# Recognition of cobalt-precorrin-6A reductase by a minibinder

The target is cobalt-precorrin-6A reductase from Salinisphaera, an enzyme of vitamin B12 biosynthesis, and the sequence used may represent one domain of it. The site consists mostly of loops, bordered by strands and helices. The binder is a 94-residue miniprotein.

Target sequence: MSDNQGWTSPARSGDIAPVSCREVVVRLLILGGTGEARRLASCLAERRDIDAEISLAGVTRAPAGLALATRRGGFGGIAGLVRYLRRHAIDCLIDATHPFAARMSHHAVAAGRRTGIPVWRLERPAWRPQAGDRWHPVVDTEHAAARLADFGRHVFLTVGARSLSAFAAVDDKDWLVRSIEPVAAAACLARARWIEARPPFSVAEEMALLRDHAIDVLVTKNSGAATMQSKLDAARQLAVPVLMIERPTLPRPDHHFDDLAWLMAALDRHQKSAG

Starting binder: MDELEEVLEKLLEYLDDERLKELIRQFREAYQSGNTKLMRIVFFAIDLEFYDLMEEGKFNEEQREVVIDFVEIMIERFGIEEEYLQQPPEYWVV

Here is the predicted structure of the unmutated complex.
Amino acid sequence: MSDNQGWTSPARSGDIAPVSCREVVVRLLILGGTGEARRLASCLAERRDIDAEISLAGVTRAPAGLALATRRGGFGGIAGLVRYLRRHAIDCLIDATHPFAARMSHHAVAAGRRTGIPVWRLERPAWRPQAGDRWHPVVDTEHAAARLADFGRHVFLTVGARSLSAFAAVDDKDWLVRSIEPVAAAACLARARWIEARPPFSVAEEMALLRDHAIDVLVTKNSGAATMQSKLDAARQLAVPVLMIERPTLPRPDHHFDDLAWLMAALDRHQKSAG
Amino acid sequence: MDELEEVLEKLLEYLDDERLKELIRQFREAYQSGNTKLMRIVFFAIDLEFYDLMEEGKFNEEQREVVIDFVEIMIERFGIEEEYLQQPPEYWVV
């Protein structure tokens, strides 16, 4: 594979130095919120040839406890992101958001196209079915809700707070919802039981949960997170069907990585070519 | 008026979204009644709306300041773990 990725940095105004100081500093913006983004931040923190900032969701002023400069609070849509990329002379935009953060990923690609700034995406692999799995793939939460008519009464929802309203019109189910924090879904789900619990969960704990609530179907997004795999292992062992919500179709980035080491290697090759 | 009540009044004054304002009124009622469990439930519904509107760039500077003030009070006084507010809300149901 060619090391020439077409990534070019605009020269910063007034950045003419003595011959011995001509090294180019690459400016990165990382869209974060995942464990892989945190690991990327740690890898970049010690690099003198890279000036990186990570963008996080949330609205606090407090530091994120990360090794890089951080910002919060969104960009104001695609136009705001374009303005930010230009104002801060960003050389590469790295989308390391959650695989289901479709809006932010679409914004990243759109902003990259409008600015000519390369967009790289770091995205952990999706879960894949194994022998014994009873997965029923669906394209989104609305299709998952429609497919519940094919399954029994007791439904375990692990789909995230934003997605719960998609199930509000389904009136013939007993819902089990597990979350780290309380969820205000009570207004949209009849006959729901809430479990506040924090990962990790053992497979034995997950199996007990599925048995104790007589779960007929598990509904989940294909996040690919190893720390959340225990529910799938439990469903397999108990032959509980899984409605697996597939990842959204995302616009193509300039480069896609499912491994941090490969992204870092590609970055190193770019630095040598820019030199 | 205590700090939280002052911020709630500012939220109701500064924000334009009626659904969000109704959630804020429900939060205030739960807070005033001492119903901490309901208060926390309604807070996370409010935070989902904040996340969407902030990501879409729909808060002006004054609105952002009041929203930040509210969230920081919830972290400081009510033990909301900041770590979970840094992630997309999709992670909150596991």
């Amino acid at each position: 594979m060619s090391d020439n990725q077409g990534w070019t940095s605009p020269a910063r105004s007034g950045d003419i130095a003595p011959v011995s100081c001509r090294e180019v500093v690459v400016r990165l913006l990382i869209l974060g919120g995942t464990g892989e983004a945190r690991r990327l931040a740690s890898c970049l923190a010690e690099r003198r040839d890279i000036d990186a900032e990570i963008s996080l969701a949330g609205v606090t002023r407090a530091p994120a406890g990360l090794a890089l400069a951080t910002r919060r609070g969104g960009f104001g849509g695609i136009a705001g992101l374009v303005r930010y990329l230009r104002r801060h002379a960003i050389d590469c935009l790295i989308d390391a958001t959650h695989p289901f953060a479709a809006r932010m990923s679409h914004h990243a690609v759109a902003a990259g196209r409008r600015t000519g700034i390369p967009v790289w995406r770091l995205e952990r692999p999706a879960w894949r079915p194994q022998a014994g799995d009873r997965w029923h793939p669906v394209v989104d939460t609305e299709h998952a809700a429609a497919r519940l008519a094919d399954f029994g009464r007791h439904v375990f929802l692990t789909v995230g707070a934003r997605s719960l309203s998609a199930f509000a019109a389904v009136d013939d189910k007993d819902w089990l919802v597990r979350s780290i924090e309380p969820v205000a879904a009570a207004a949209c789900l009849a006959r729901a039981r809430w479990i506040e619990a924090r990962p990790p969960f053992s497979v034995a704990e997950e199996m007990a949960l599925l048995r104790d609530h007589a779960i007929d179907v598990l509904v989940t997004k294909n996040s690919g997170a190893a720390t959340m795999q225990s529910k799938l292992d439990a469903a397999r062992q108990l032959a509980v069907p899984v409605l697996m919500i597939e990842r959204p179709t995302l616009p193509r980035p300039d480069h896609h990585f499912d491994d941090l080491a490969w992204l870092m290697a590609a970055l190193d090759r770019h630095q040598k070519s820019a030199g | 008026m205590d700090e939280l009540e002052e911020v709630l009044e500012k939220l109701l004054e500064y924000l334009d979204d009626e659904r969000l304002k109704e959630l804020i009124r429900q939060f205030r009622e739960a807070y005033q009644s001492g119903n901490t469990k309901l208060m926390r439930i309604v807070f996370f519904a409010i935070d989902l709306e904040f996340y969407d509107l902030m990501e879409e760039g729909k808060f002006n500077e004054e609105q952002r300041e009041v929203v930040i003030d509210f969230v920081e009070i919830m972290i400081e006084r009510f033990g909301i773990e900041e770590e979970y507010l840094q992630q997309p809300p999709e992670y909150w149901v596991v």

Each effect reported here rests on a computed assessment of a predicted complex, so neither structures nor outcomes are measured. Every trial mutates the best design so far, called the reference.

## The faces of helices 3, 4 and 5

The p.Ile41Val variant, set against the reference, is predicted to be an equivalent binder. In helix 3, isoleucine rests on target Ala184, while valine touches both that residue and Pro182. The extra carbon of isoleucine appears dispensable, but the reference stays unchanged.

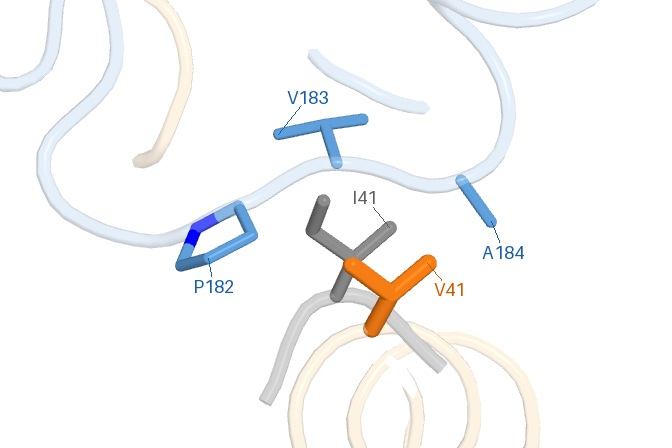
Close-up of p.Ile41Val with target Pro182, Val183 and Ala184, showing the old side chain in gray, the new in orange and target residues in blue. These views use one predicted model apiece and draw its polar contacts as dashes; the text counts only contacts that most of the models share.

Next comes p.Tyr84Phe, in helix 5, whose predicted binding is indistinguishable from that of the reference. Tyrosine lies against target Ile180 and Arg198; phenylalanine keeps Ile180 and exchanges Arg198 for Glu181. The hydroxyl seems to add little, and tyrosine stays.

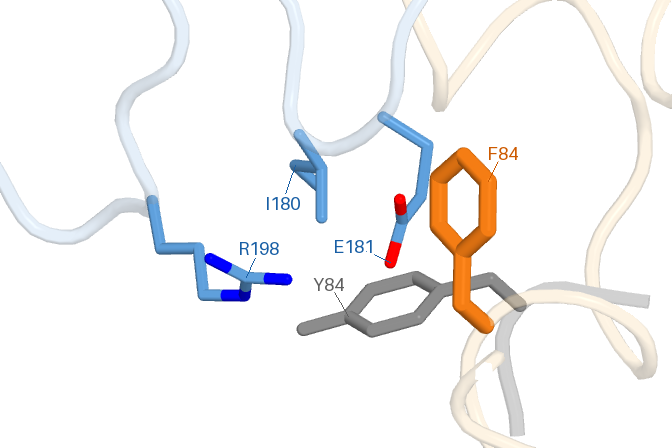
Close-up of p.Tyr84Phe with target Ile180, Glu181 and Arg198.

Consider p.Tyr51Arg with p.Ile68Tyr. Relative to the reference, predicted affinity is raised. In helix 3, Tyr51 packs against target Ala57 and Arg162, whereas arginine only grazes the surface. In helix 4, Ile68 contacts target Val59 and Arg61, and tyrosine adds Thr60. A broad ring may cover this loop better, although the trial cannot apportion credit. Both mutations enter the reference.

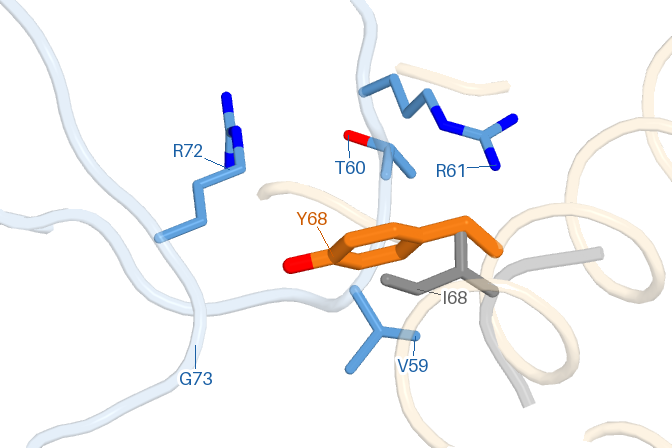
Close-up of p.Ile68Tyr with target Val59, Thr60, Arg61, Arg72 and Gly73.

## The end of helix 3 and the region around helix 5

With p.Glu55Lys and p.Tyr84Arg together, the modelled interaction is strongly disfavoured. In the reference, the Glu55 backbone hydrogen-bonds to target Gly76 and Gly77, while Tyr84 packs on target Ile180 and Arg198 and hydrogen-bonds to the latter. The variant cannot be placed reliably, so its contacts are unknown. Added positive charge may suit this arginine-rich site poorly.

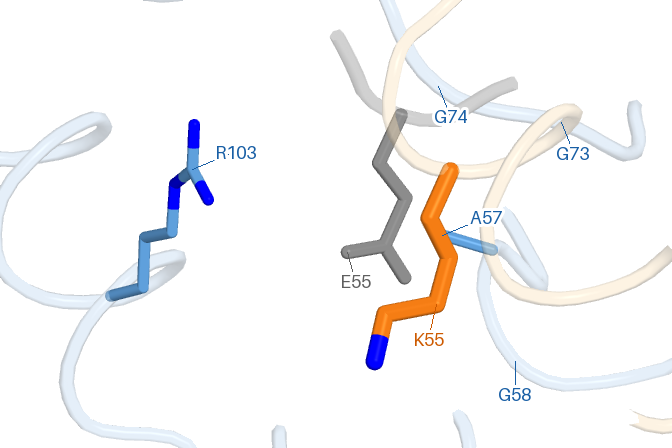
Close-up of p.Glu55Lys with target Ala57, Gly58, Gly73, Gly74 and Arg103.

For binding to the target, p.Glu56Tyr is predicted to be detrimental. Glutamate, at the end of helix 3, forms a salt bridge with target Arg103. Tyrosine packs against that arginine and hydrogen-bonds to it, but a neutral ring apparently cannot replace the charge pair. Glutamate stays.

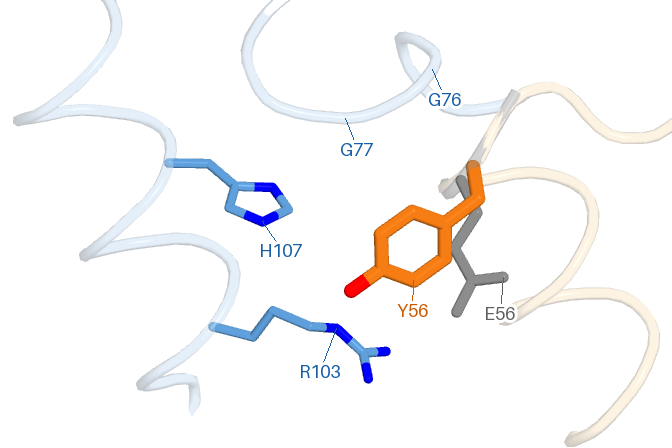
Close-up of p.Glu56Tyr with target Gly76, Gly77, Arg103 and His107.

Once p.Ile41Ala and p.Gln86Asn are made, the binder is expected to grip the target more tightly than the reference does. Alanine preserves the contacts of isoleucine with target Pro182 and Ala184. In helix 5, Gln86 hydrogen-bonds to target Thr60 and leans on Arg72, whereas the shorter asparagine hydrogen-bonds to both. Binder Lys37 also reaches target Pro182. The smaller side chains may allow a closer fit, though neither is tested alone. Both are carried forward.

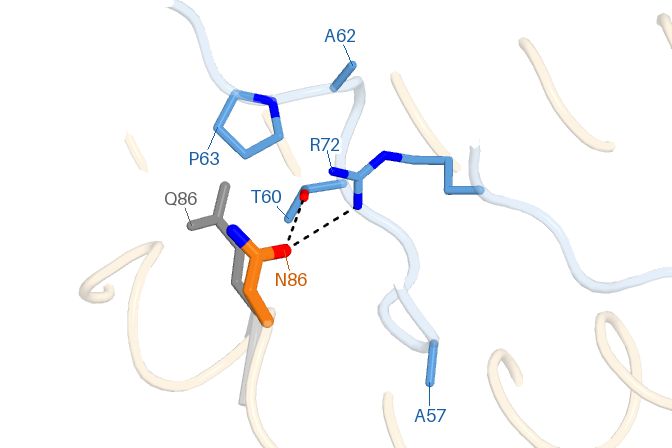
Close-up of p.Gln86Asn with target Ala57, Thr60, Ala62, Pro63 and Arg72.

## The C-terminal loop and helix 3

The variant carrying p.Glu55His and p.Pro88Arg is predicted to be a much weaker binder than the reference. Glu55 makes its backbone bonds to target Gly76 and Gly77 and touches Met104, while Pro88, in the C-terminal loop, rests on target Gly33 and His98. No dependable arrangement emerges for the variant. Losing an acid or loosening a proline-stiffened loop could each contribute.

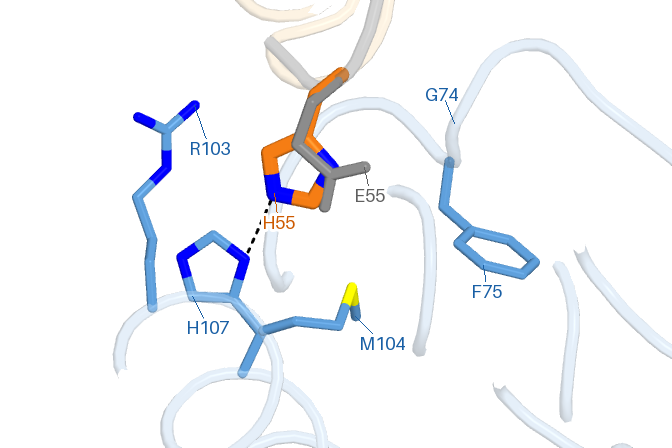
Close-up of p.Glu55His with target Gly74, Phe75, Arg103, Met104 and His107.

Now take p.Tyr91Leu, in the same loop, which is predicted to bind far more tightly than the reference. Tyrosine packs on target His98 and hydrogen-bonds to Arg124, yet leucine makes no persistent contact. Local contacts therefore do not explain the gain. Helix 3 shifts its contacts, however: binder Arg40 meets target Pro182, binder Ala41 moves to target Ala185, and binder Phe44 meets target Val183. Removing the ring may let the whole binder settle differently. Leucine joins the reference.

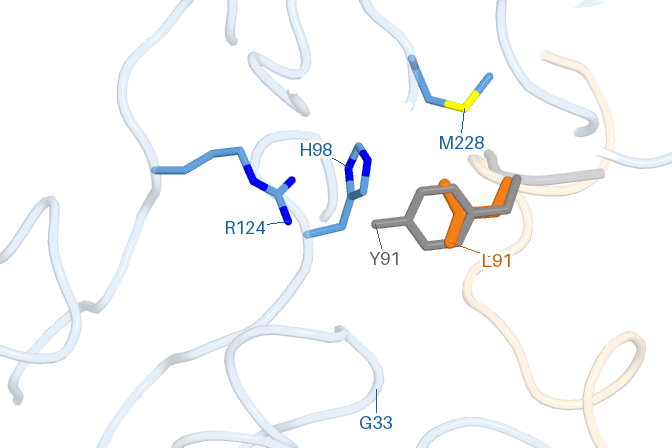
Close-up of p.Tyr91Leu with target Gly33, His98, Arg124 and Met228.

Consider p.Glu56Lys with p.Gly57Glu. Predicted affinity is sharply lowered. Lysine gives up the salt bridge to target Arg103 and finds no steady partner. In the adjoining loop, glycine only brushes target Gly76, whereas glutamate packs on target Gly74 and Phe75. Binder Glu55 takes over the salt bridge, but the three helix 3 contacts gained with Leu91 disappear. The result is consistent with a preference for an acid at position 56, though either mutation could contribute.

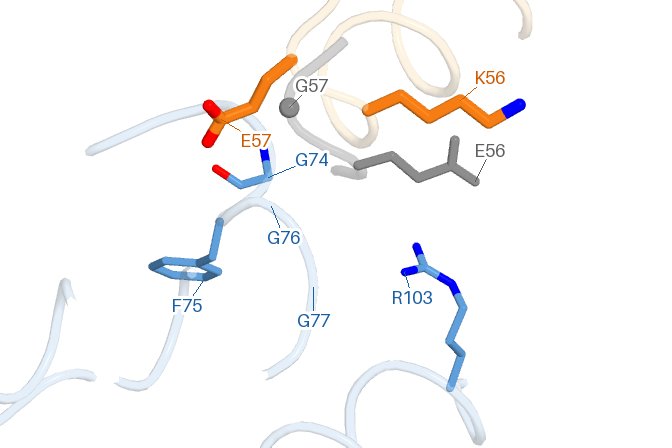
Close-up of p.Gly57Glu and p.Glu56Lys with target Gly74, Phe75, Gly76, Gly77 and Arg103.

Under p.Leu48Asp and p.Asn86Arg, the computed interaction is strongly disfavoured. Leu48, in helix 3, packs against target Arg162, and aspartate adds a salt bridge and a backbone hydrogen bond there. Asn86 hydrogen-bonds to target Thr60 and the Val59 backbone; arginine bonds instead to the target Ala64 backbone and brings its positive charge close to Arg72. Repulsion and lost bonds plausibly outweigh the new salt bridge, but the two mutations are not separated.

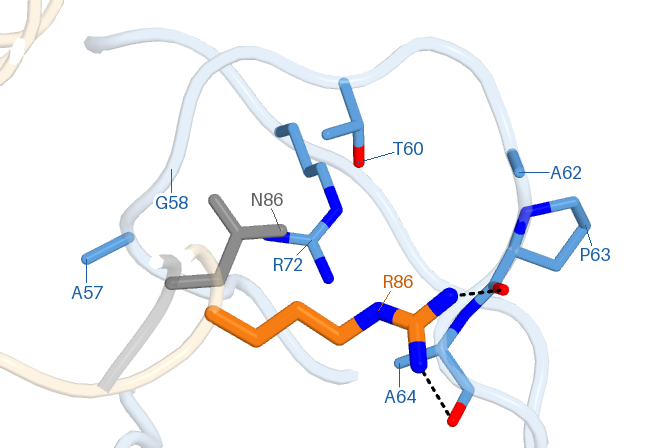
Close-up of p.Asn86Arg with target Ala57, Gly58, Thr60, Ala62, Pro63, Ala64 and Arg72.

For binding, the pair p.Phe44His and p.Val93Trp is predicted to be highly detrimental. Phe44, in helix 3, covers target Glu181 and Val183, while the more polar histidine keeps only Glu181. Near the C terminus, Val93 nestles among target Gly160, Ala161, Leu164 and Val177. Tryptophan also reaches target Ser179 and Val183 but loses the backbone hydrogen bond to Gly160. Its bulk may displace the tail, and the loss of phenylalanine may matter too.

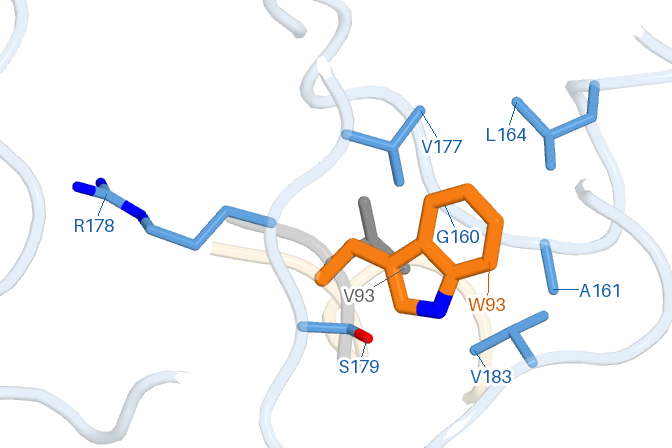
Close-up of p.Val93Trp with target Gly160, Ala161, Leu164, Val177, Arg178, Ser179 and Val183.

## Contacts around target Val59 and Arg162

Once p.Val71Phe is made, the binder is expected to hold the target more loosely than the reference does. Both side chains pack on target Val59 from helix 4, so the ring gains no partner, and binder Glu90 loses contact with target Phe100. Crowding is possible, but the contacts offer no clear explanation.

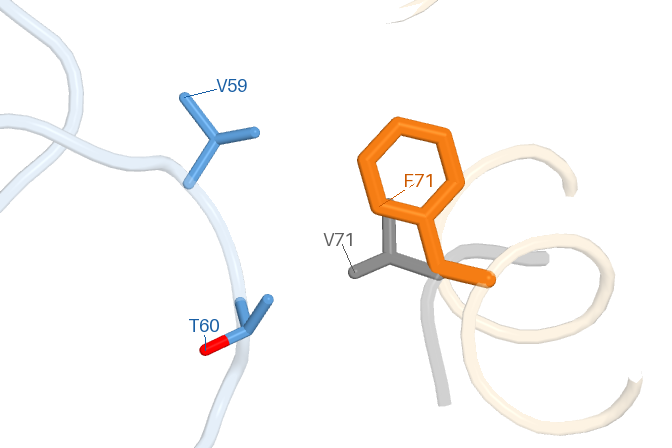
Close-up of p.Val71Phe with target Val59 and Thr60.

The p.Asn86Asp variant, set against the reference, is a weaker binder in the prediction. Aspartate gains a salt bridge with target Arg72 and touches Leu56, but forfeits the hydrogen bonds to target Val59 and Thr60. The amide of asparagine can donate hydrogen bonds, which a carboxylate cannot, and this seems worth more here than charge complementarity.

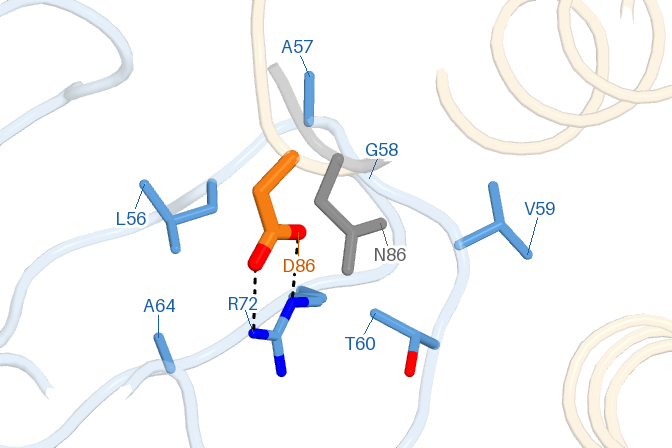
Close-up of p.Asn86Asp with target Leu56, Ala57, Gly58, Val59, Thr60, Ala64 and Arg72.

Next comes p.Leu48Tyr with p.Pro89Met, predicted to bind far more loosely than the reference. Tyrosine, like leucine, packs on target Arg162. In the C-terminal loop, Pro89 makes a backbone hydrogen bond with target Ala161, whereas methionine scarcely touches that segment. The helix 3 contacts gained with Leu91 are lost again. Proline may hold the loop in register, although the bulkier residue at position 48 could share the blame.

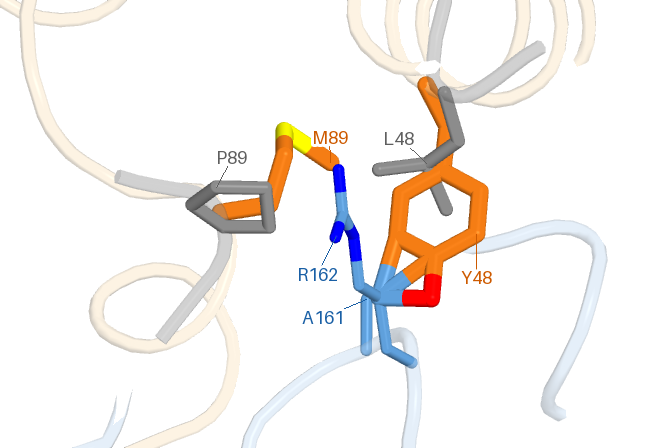
Close-up of p.Pro89Met and p.Leu48Tyr with target Ala161 and Arg162.

Consider p.Asp47Glu with p.Asn86Gly. Relative to the reference, predicted affinity is lowered. In helix 3, aspartate barely reaches target Val59, and the longer glutamate hydrogen-bonds to its backbone. Glycine, however, surrenders the hydrogen bonds of Asn86 and its packing on target Gly58, Thr60 and Arg72. That loss fits the other replacements of this asparagine, though it is not isolated here.

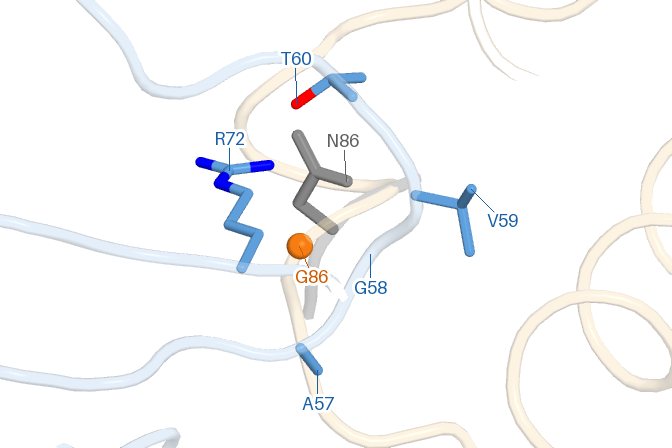
Close-up of p.Asn86Gly with target Ala57, Gly58, Val59, Thr60 and Arg72.

## The interface as a whole

The best design carries p.Ile41Ala, p.Tyr51Arg, p.Ile68Tyr, p.Gln86Asn and p.Tyr91Leu. It is predicted to bind far better than the starting design, with a confidently modelled interface.

Final binder: MDELEEVLEKLLEYLDDERLKELIRQFREAYQSGNTKLMRAVFFAIDLEFRDLMEEGKFNEEQREVVYDFVEIMIERFGIEEEYLNQPPELWVV

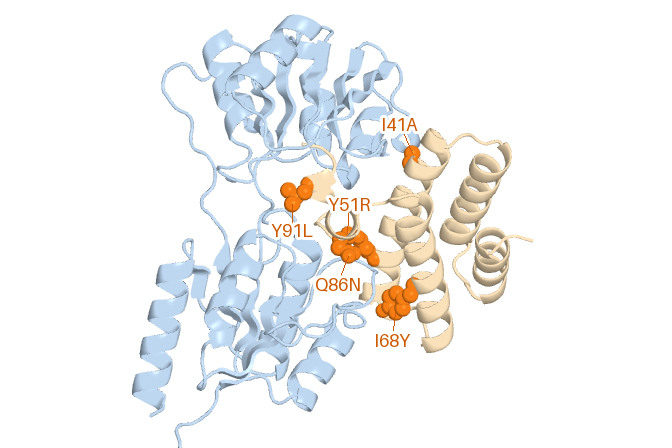
The whole final complex, with the target in pale blue, the binder in pale orange and side chains that differ from the start as orange spheres.

The predictions favour a binder that meets the target's arginines with acids: Glu56 for target Arg103 and, though untested by mutation, Asp52 for Arg162, Glu65, Asp69 and Glu72 for Arg61, and Glu81 for Arg198. At the target's Val59–Thr60 loop, they favour compact Val71 and the short neutral amide of Asn86, along with Tyr68 as introduced with Arg51.

In the favoured design, small Ala41 and aromatic Phe44 cover the target segment from Glu181 to Ala186. The tail keeps Pro88 and Pro89, takes leucine over tyrosine at position 91, and uses the backbones of Pro89, Val93 and Val94 to bond with target Ala161, Gly160 and Arg178, respectively.

The predictions argue against removing the acid at position 56, enlarging Val71 or making Asn86 acidic. Less certainly, because the mutations come in pairs, they discourage replacing Glu55, Leu48 or those two prolines, adding bulk at position 93, and placing positive charge at 84 or 86. An added salt bridge or contact does not by itself improve predicted binding, especially when existing hydrogen bonds are given up for it.